Engineer: The target is a bacterial sugar phosphate isomerase/epimerase, or possibly one domain of it: MTLENLNKWAFFYFSPEFSPKENTVINRNAMGTCEMITIGFDPNAKKDGSIIEMAKKLKMEGVQFIELCGGFGPTWVTKINEALDYEIPVGTVTYGPEFRKQLYDIMN

The starting binder is a nanobody of 116 residues: EVQLVESGGGLVQPGRSLTLSCAASGFTISNMTTGWYRQAPGKQRELVAAIDRSGTYYADSVKGRFTISRDNAKNSIYLQMNSLRPEDTALYYCAARRIRSVNNYWGQGTQVTVSS

Here is the predicted structure of the unmutated complex.
Amino acid sequence: MTLENLNKWAFFYFSPEFSPKENTVINRNAMGTCEMITIGFDPNAKKDGSIIEMAKKLKMEGVQFIELCGGFGPTWVTKINEALDYEIPVGTVTYGPEFRKQLYDIMN
Amino acid sequence: EVQLVESGGGLVQPGRSLTLSCAASGFTISNMTTGWYRQAPGKQRELVAAIDRSGTYYADSVKGRFTISRDNAKNSIYLQMNSLRPEDTALYYCAARRIRSVNNYWGQGTQVTVSS
């Protein structure tokens, strides 16, 4: 795996009271050939369309794939993929079932 | 061989409209992501609007006022700019690229100036 064709990708995550305007970080390698963009959303962003708008913006800007934190779940993978016509990979973090209780306790 | 040529820029008063056009040659736009970027003096270039086969995107600052379209038969991209404001003053660039590529083909730019 050389990753020589990886130039731009993104990670979306949830955190309380985060927003794309305030919580976007662009990390670049030393040569400037690869950007990784992390974008934080408040959980209420599921209701306001901003997640879909950001995904569209990033795709239009040449993002090659989007990874989603586990809080998005399979429903949101489908929503984002449908909005992007499945033209770039969109995936979400998964955990083994042995962590289900721990994750529930953390998120609730 | 590969060219994007913008036209339609100019000096207009606030509240007026302009249509920008971009003719592409040397490649077919129907399978590409195409759009308009703008750069105001002292600012970074920003995406204004984009269109591909999956849909459209508009920057918040232009939603409801600008409309992007393209005509695959004419290999051309358009930006209808209504209710222009002084803040829209910028050099507007047409851009095209393949999906999942970061490398744009760029036009030379067309100046839009909105002032009294």

Where do they meet?

Analyst: All structures and effects on binding here are a prediction model's plausible guesses, not measurements. Numbering is sequential along each chain and follows no antibody scheme.

The target presents a helix carrying Glu53, Lys57, Lys59, Met60 and Glu61, with loops around Gln64 and Glu87 nearby. The binder's Thr33 in CDR1 and Ala50 and Asp52 in CDR2 gather around target Met60. CDR3 reaches the end of the helix, both loops, and target Asn7 and Lys8. From the framework, Leu47 rests on target Glu61 and Lys63 pairs with target Glu53.

Engineer: Binder Arg98, in CDR3, has no steady contact with the target. Give a verdict on R98Y: tighter, looser, or same binding?

Analyst: About the same, by prediction. The tyrosine finds no lasting partner either, which may be why exchanging a charge for a ring matters little here. The starting design remains the running best.

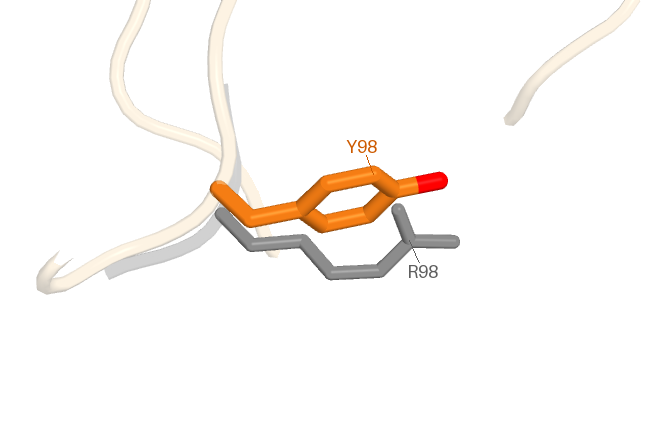
R98Y is shown with the old side chain gray and the new one orange; target residues, otherwise blue, are too distant to be drawn. Throughout, dashed lines are the polar contacts of just the one model drawn; some don't hold up in repeat predictions, and the text doesn't count them.

Engineer: Arg100 in CDR3 lies against target Gln64 and Ile88. Its backbone hydrogen-bonds to Gln64, and its side chain to the target's Glu87 backbone. How does R100M look for binding?

Analyst: Unremarkable, with predicted binding about unchanged. Methionine lies against target Gln64, Ile88 and Pro89 without either hydrogen bond, and binder Leu47 and Arg97 lose some contacts. Its long nonpolar chain may compensate through packing. Arg100 stays.

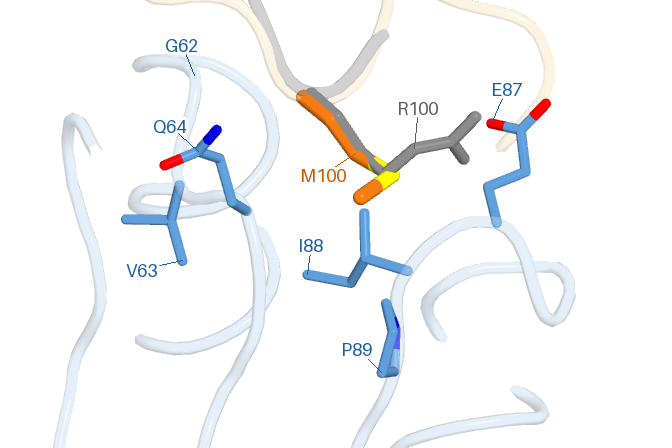
R100M is shown with target Gln64, Glu87, Ile88 and Pro89.

Engineer: Arg53 in CDR2 forms a salt bridge with target Glu87, and Arg97 in CDR3 hydrogen-bonds to the target backbone at Lys59 and Met60. Do R53Y, R97Y and R100S together damage or benefit the interface?

Analyst: Predicted binding suffers greatly, and the variant has no reliable placement on the target. Removing three arginines probably strips away too many polar anchors, though no single substitution can be blamed.

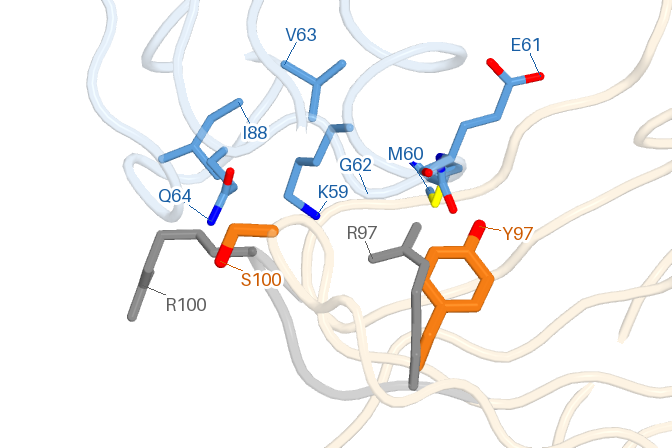
R100S and R97Y are laid onto the earlier design's pose, beside target Lys59, Met60, Gln64 and Ile88.

Engineer: Ser101 in CDR3 only grazes target Gly62. How does S101R change affinity?

Analyst: It is predicted to leave it about unchanged. Arginine merely brushes target Asn5 and Gly62, so its charge apparently finds little use. Ser101 stays.

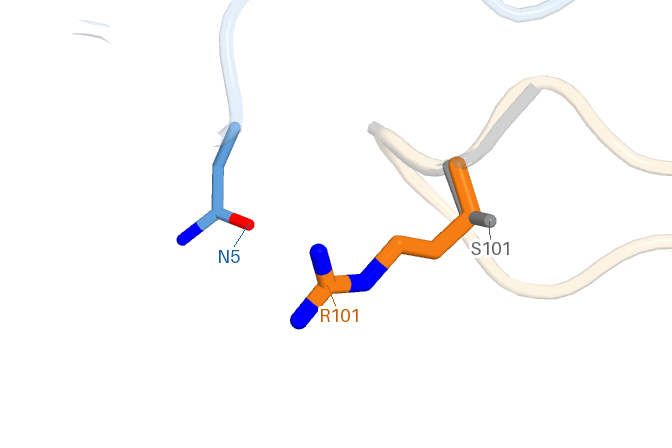
S101R is shown with target Asn5.

Engineer: Besides its hydrogen bonds, binder Arg97 leans on target Met60, Glu61 and Gly62. Is the interaction likely to be reinforced by R97K?

Analyst: No, it is modelled as much the same, and Arg97 stays. Lysine hydrogen-bonds to the target backbone at Met60 and Glu61, while binder Leu47 loses touch with Glu61. Either positive side chain plausibly suits the backbone carbonyls exposed where a helix ends.

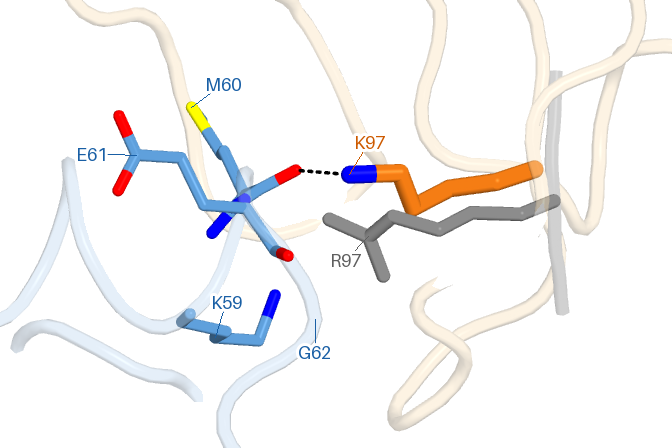
R97K is shown with target Lys59, Met60, Glu61 and Gly62.

Engineer: Ser54 in CDR2 hydrogen-bonds to target Lys59 and touches Leu84 and Asp85. Could S54D, with R100Y at the contact on the target's loops, boost binding?

Analyst: No, it is predicted to reduce binding sharply, with no dependable pose. Aspartate may be repelled by target Asp85 and Glu87, and tyrosine may fit poorly where the flexible arginine lies. The two effects cannot be separated.

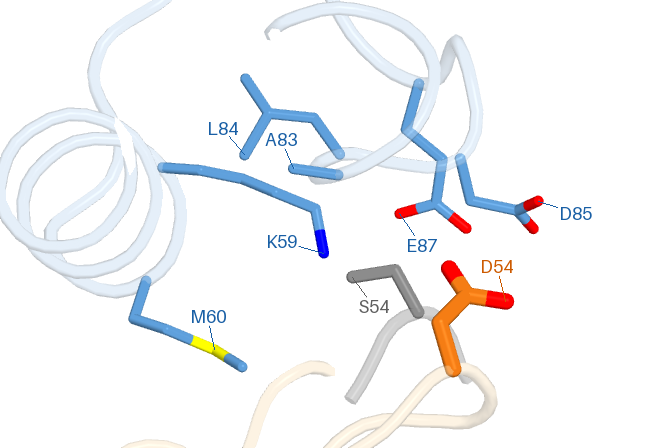
S54D is shown with target Lys59, Leu84, Asp85 and Glu87.

Engineer: Asp52 in CDR2 forms a salt bridge with target Lys59 and touches Met60, but sits near the like charge of Glu87. Your verdict on D52I: tighter, looser, or the same?

Analyst: Looser, in the prediction, and the binder's placement becomes uncertain. Isoleucine removes both the repulsion and the salt bridge, and puts a branched hydrocarbon among charges. The pairing with target Lys59 seems worth more than the repulsion costs.

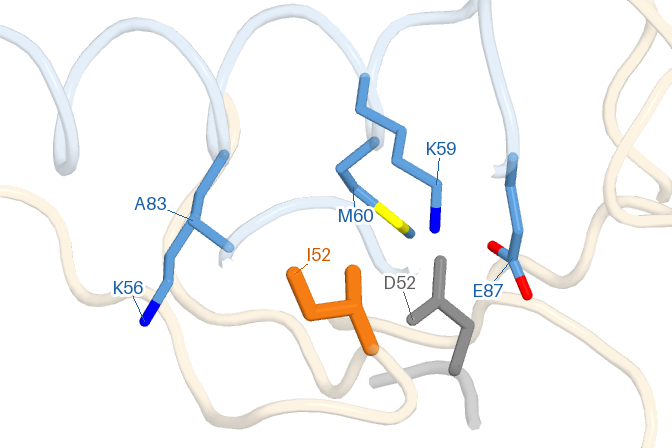
D52I is shown with target Lys59, Met60 and Glu87.

Engineer: Ala50 in CDR2 sits against target Met60, and binder Ser101 skims target Gly62. How do A50Q and S101N look together?

Analyst: Poor; modelled binding deteriorates greatly and no trustworthy pose emerges. Since position 101 accepts arginine, crowding of target Met60 by glutamine is the likelier cause, though it is not isolated.

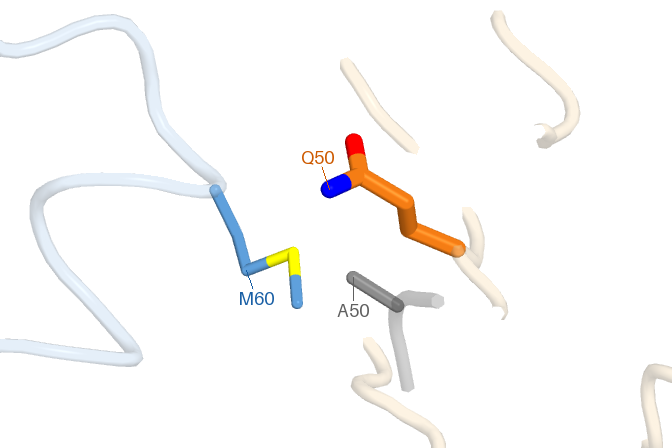
A50Q is shown with target Met60.

Engineer: Ile51 in CDR2 has only a glancing contact with target Met60, while binder Arg100 holds the target's loops. Can you tell me whether I51P with R100K harms or helps the interface?

Analyst: Binding is expected to suffer badly, and the pose is too uncertain to read. Proline lacks a backbone NH and could distort the strand between binder Ala50 and Asp52. Lysine may also fail to reproduce arginine's contacts.

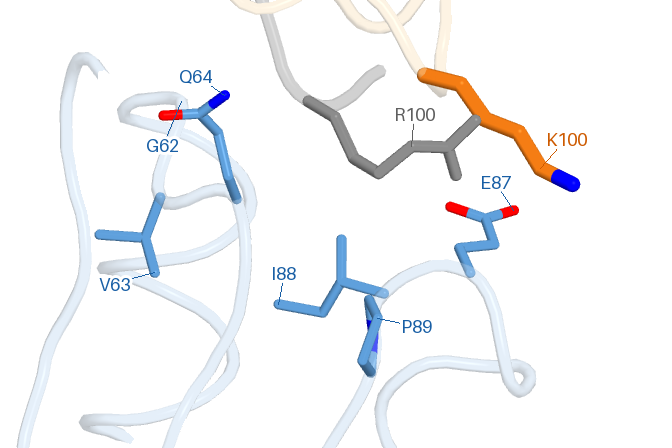
R100K is shown with target Gln64, Glu87, Ile88 and Pro89.

Engineer: Tyr57 in CDR2 rests on target Lys57. How does Y57V change affinity?

Analyst: Predicted affinity hardly moves. Valine touches target Lys57 and Met60. Binder Arg53 gains a salt bridge to target Asp85, and the binder's Ser54 backbone a hydrogen bond to target Lys56, but binder Leu47, Ser54 and Arg97 each lose a contact. These shifts may cancel. The starting design is still the running best.

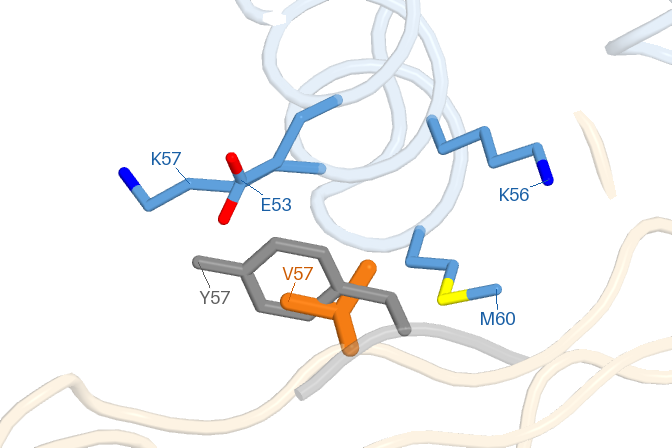
Y57V is shown with target Glu53, Lys56, Lys57 and Met60.

Engineer: Met32 in CDR1 makes no lasting target contact, and Val102 in CDR3 touches target Asn7 and Lys8. Is the interaction likely to be reinforced by M32L with V102P?

Analyst: Yes, it is predicted to be reinforced, and this variant becomes the running best. Leu32 stays off the target, while Pro102 meets target Gln64. Binder Arg100 gains packing against target Glu87, and binder Arg97 loses it against target Glu61. Proline may stiffen CDR3, or leucine may adjust the binder's internal packing; neither can be credited alone.

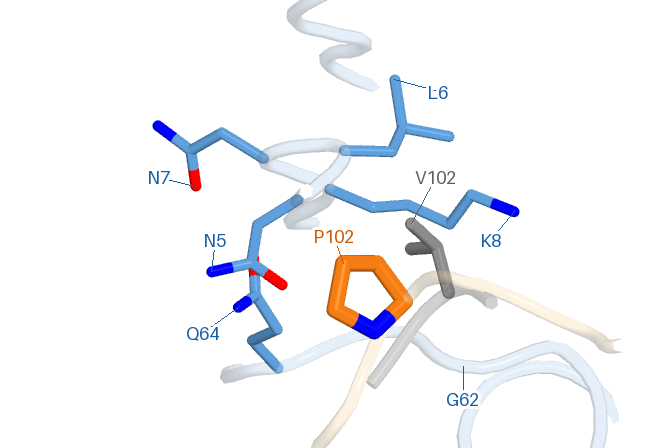
V102P is shown with target Asn5, Asn7, Lys8 and Gln64.

Engineer: In that design, binder Thr33 touches target Met60, Ile51 grazes it, and Arg97 bonds to the helix end. Could T33I, I51A and R97K together boost binding?

Analyst: Yes, computed binding improves, and all three join the running best. Ile33 lies against target Met60, Ala51 still only grazes it, and Lys97 bonds to the target backbone at Met60 and Glu61. Binder Arg100 shifts its packing from target Glu87 to Gln64, while binder Tyr57 and Pro102 each lose a contact. Isoleucine plausibly suits the nonpolar methionine better than threonine does. R97K alone is neutral in the starting design, but the shares here are unresolved.

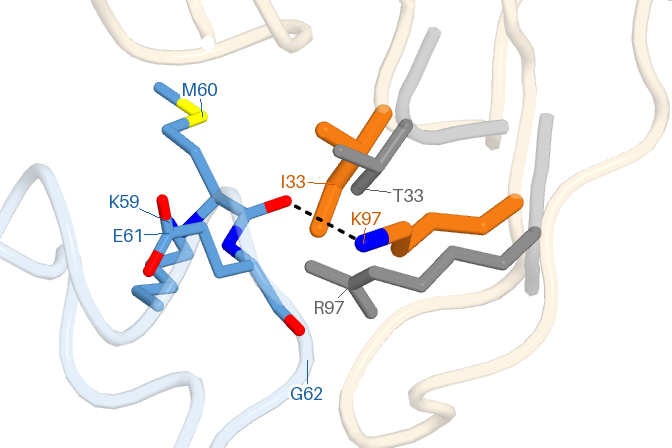
R97K and T33I are shown with target Lys59, Met60, Glu61 and Gly62.

Engineer: Now binder Ile33 covers target Met60, binder Gly55 just brushes it, and binder Pro102 rests on target Asn7. Give a verdict on I33Q, G55A and P102Y together.

Analyst: Far looser, as modelled. Gln33 still meets target Met60, Ala55 touches target Lys56, and Tyr102 spreads over target Asn7, Lys8 and Gly62. However, binder Lys97 loses its bond to target Met60 and its packing on Glu61, and binder Arg100 slips off target Gln64. A polar group beside the methionine, or added bulk displacing CDR3, could be responsible.

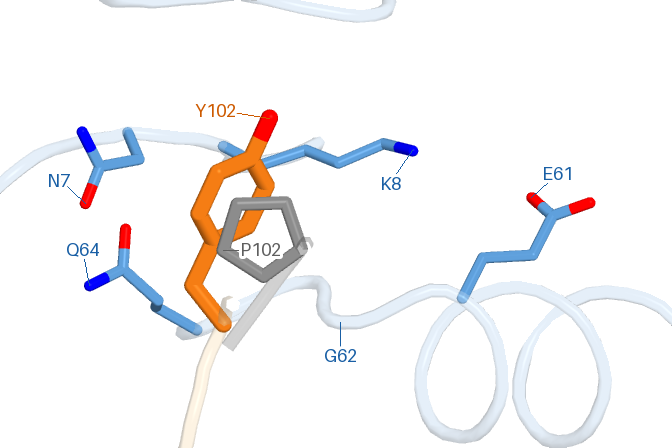
P102Y is shown with target Asn7, Lys8 and Gly62.

Engineer: How does P102D look, replacing only that proline next to target Asn7?

Analyst: Unremarkable; predicted binding stays level. Aspartate forms a salt bridge with target Lys8, perhaps offset by the cost of shedding water or freeing the loop. Proline is apparently not essential, but it stays.

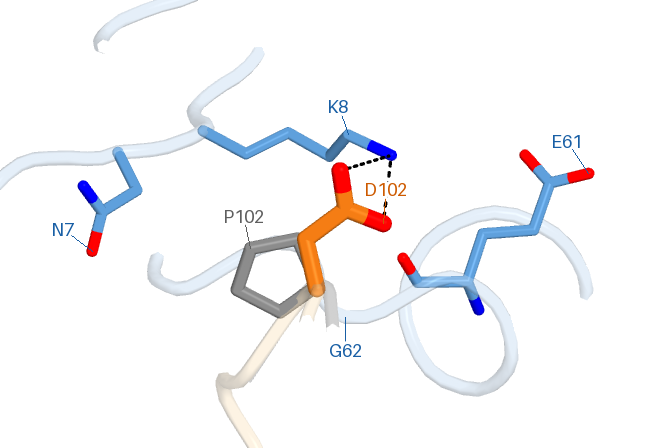
P102D is shown with target Asn7, Lys8, Glu61 and Gly62.

Engineer: Binder Arg100 currently lies along target Gln64 and Ile88 and bonds to the Glu87 backbone. Can you tell me whether R100K alone damages or benefits the interface?

Analyst: Binding is predicted to suffer. Lysine keeps no steady target contact, and binder Lys97 loses its bond to target Met60. Given that uncharged methionine is tolerated in the starting design, this position seems to depend on sustained contact with the loops more than on positive charge.

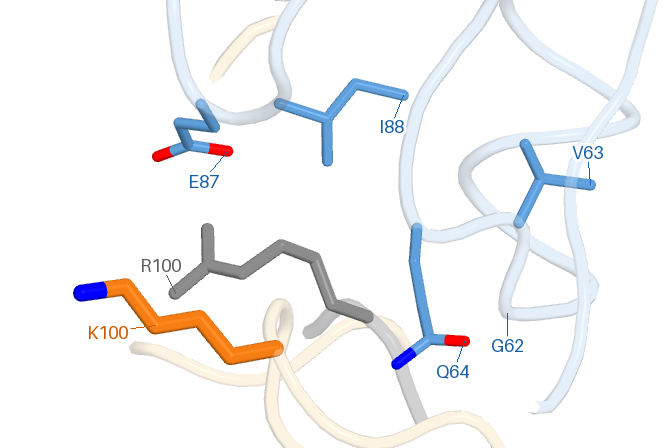
R100K is shown with target Gln64, Glu87 and Ile88.

Engineer: With binder Ala50 against target Met60 and Arg100 on those same loops, how do A50F and R100N change affinity?

Analyst: They lower predicted affinity steeply, leaving no credible pose. Phenylalanine may be too large for the space beside target Met60, and asparagine too short to span the loops. Either or both could matter.

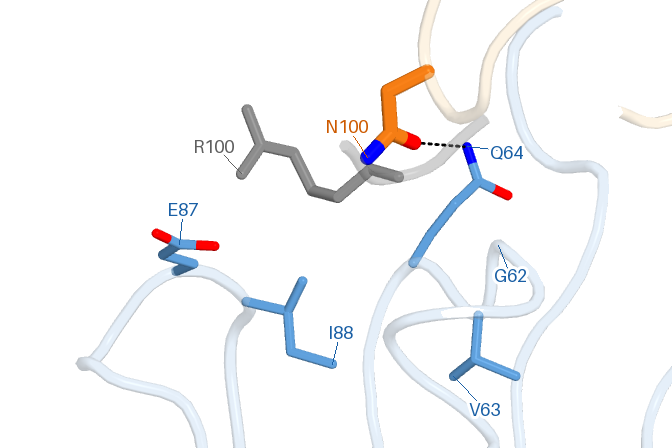
R100N is shown with target Gly62, Gln64, Glu87 and Ile88.

Engineer: The binder's Ile33 touches target Met60, its Arg53 pairs with target Glu87, and its Ser54 bonds to target Lys59 beside Asp85. Is the interaction likely to be reinforced by I33V, R53G and S54F?

Analyst: No, it is predicted to be severely undermined, and the binder cannot be placed with confidence. Glycine cannot form the salt bridge, phenylalanine puts a bulky ring among charges, and valine offers less packing surface. Any of these might contribute.

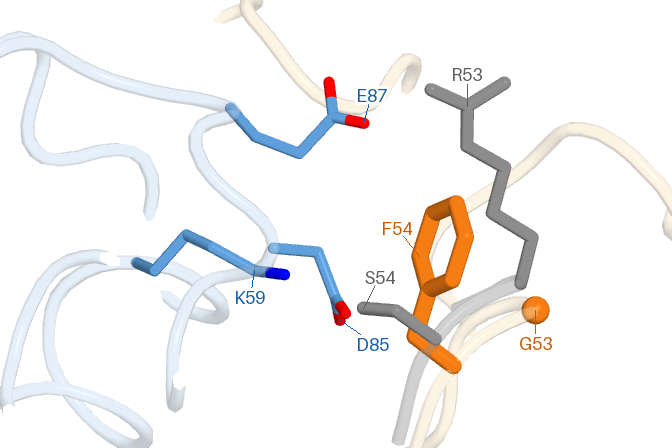
S54F and R53G are shown with target Lys59, Asp85 and Glu87.

Engineer: Ile99 in CDR3 nestles against target Lys59, Glu87 and Ile88. Could I99L boost binding?

Analyst: No, binding is expected to stay level. Leucine keeps the contacts with target Lys59 and Glu87 and loses Ile88, so a similar aliphatic side chain seems sufficient. Ile99 stays.

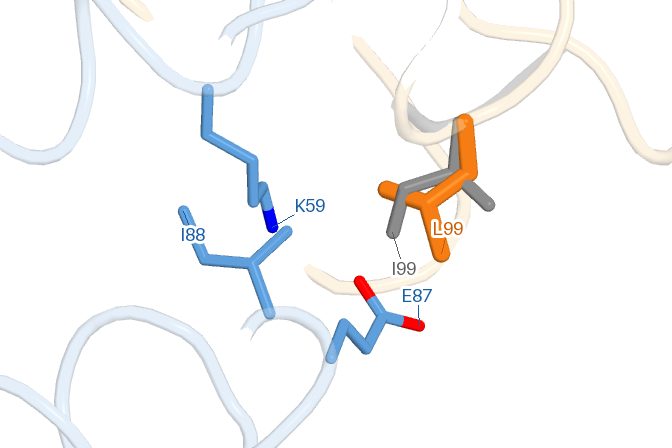
I99L is shown with target Lys59, Glu87 and Ile88.

Engineer: Binder Arg98 still has no stable partner on the target. How does R98Y look in the running best?

Analyst: Promising: predicted binding improves, and this becomes the running best. Tyr98 itself makes no steady target contact. The binder's Arg100 gains a backbone hydrogen bond to target Gln64 while losing packing there, its Pro102 reaches target Asn5, and its Lys97 loses the bond to target Met60. These contacts do not clearly explain the gain. Because the same substitution is neutral in the starting design, it may act on CDR3 shape in a way that depends on the other substitutions.

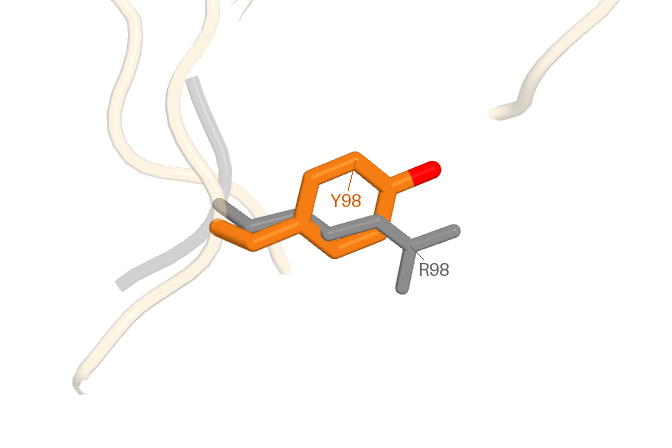
R98Y is shown with no target residue near enough to be drawn.

Engineer: Which design is best overall?

Analyst: The one carrying M32L, T33I, I51A, R97K, R98Y and V102P: EVQLVESGGGLVQPGRSLTLSCAASGFTISNLITGWYRQAPGKQRELVAAADRSGTYYADSVKGRFTISRDNAKNSIYLQMNSLRPEDTALYYCAAKYIRSPNNYWGQGTQVTVSS

It is predicted to bind far better than the starting design, with moderate confidence in the modelled interface.

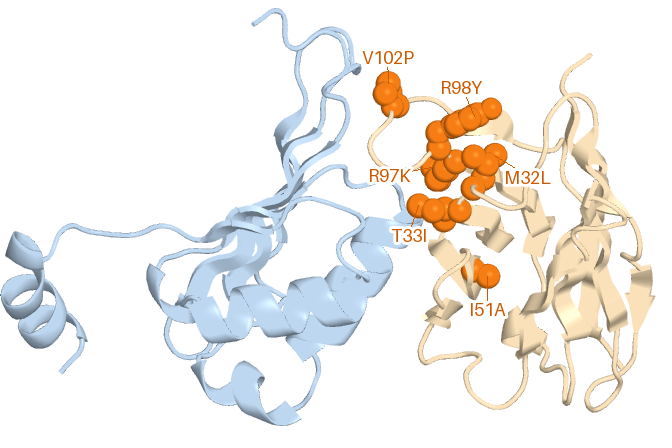
The whole final complex is shown with the target pale blue, the binder pale orange, and side chains that differ from the start as orange spheres.

Engineer: What does this target want from a binder?

Analyst: The predictions favor nonpolar cover for target Met60, with isoleucine at binder position 33 and a small alanine at 50. They favor binder Asp52 paired with target Lys59, and a small, neutral Ser54 beside the target's acidic loop. Framework Leu47 and Lys63 retain their contacts with target Glu61 and Glu53.

In CDR3, they favor lysine or arginine at 97 near the helix end, an aliphatic residue at 99, and a long side chain at 100 that stays against the target's loops. Arginine does that, as does methionine in the starting design. Proline or aspartate suits 102, and Tyr98 appears to help indirectly, depending on context.

The clearest things to avoid are isoleucine at binder position 52 and lysine at 100, each of which lowers predicted binding alone. Bulk at 50, proline at 51, an acid or aromatic at 54, glutamine at 33, tyrosine at 102 and removing several interface arginines also look unfavorable, though that evidence comes only from combined substitutions.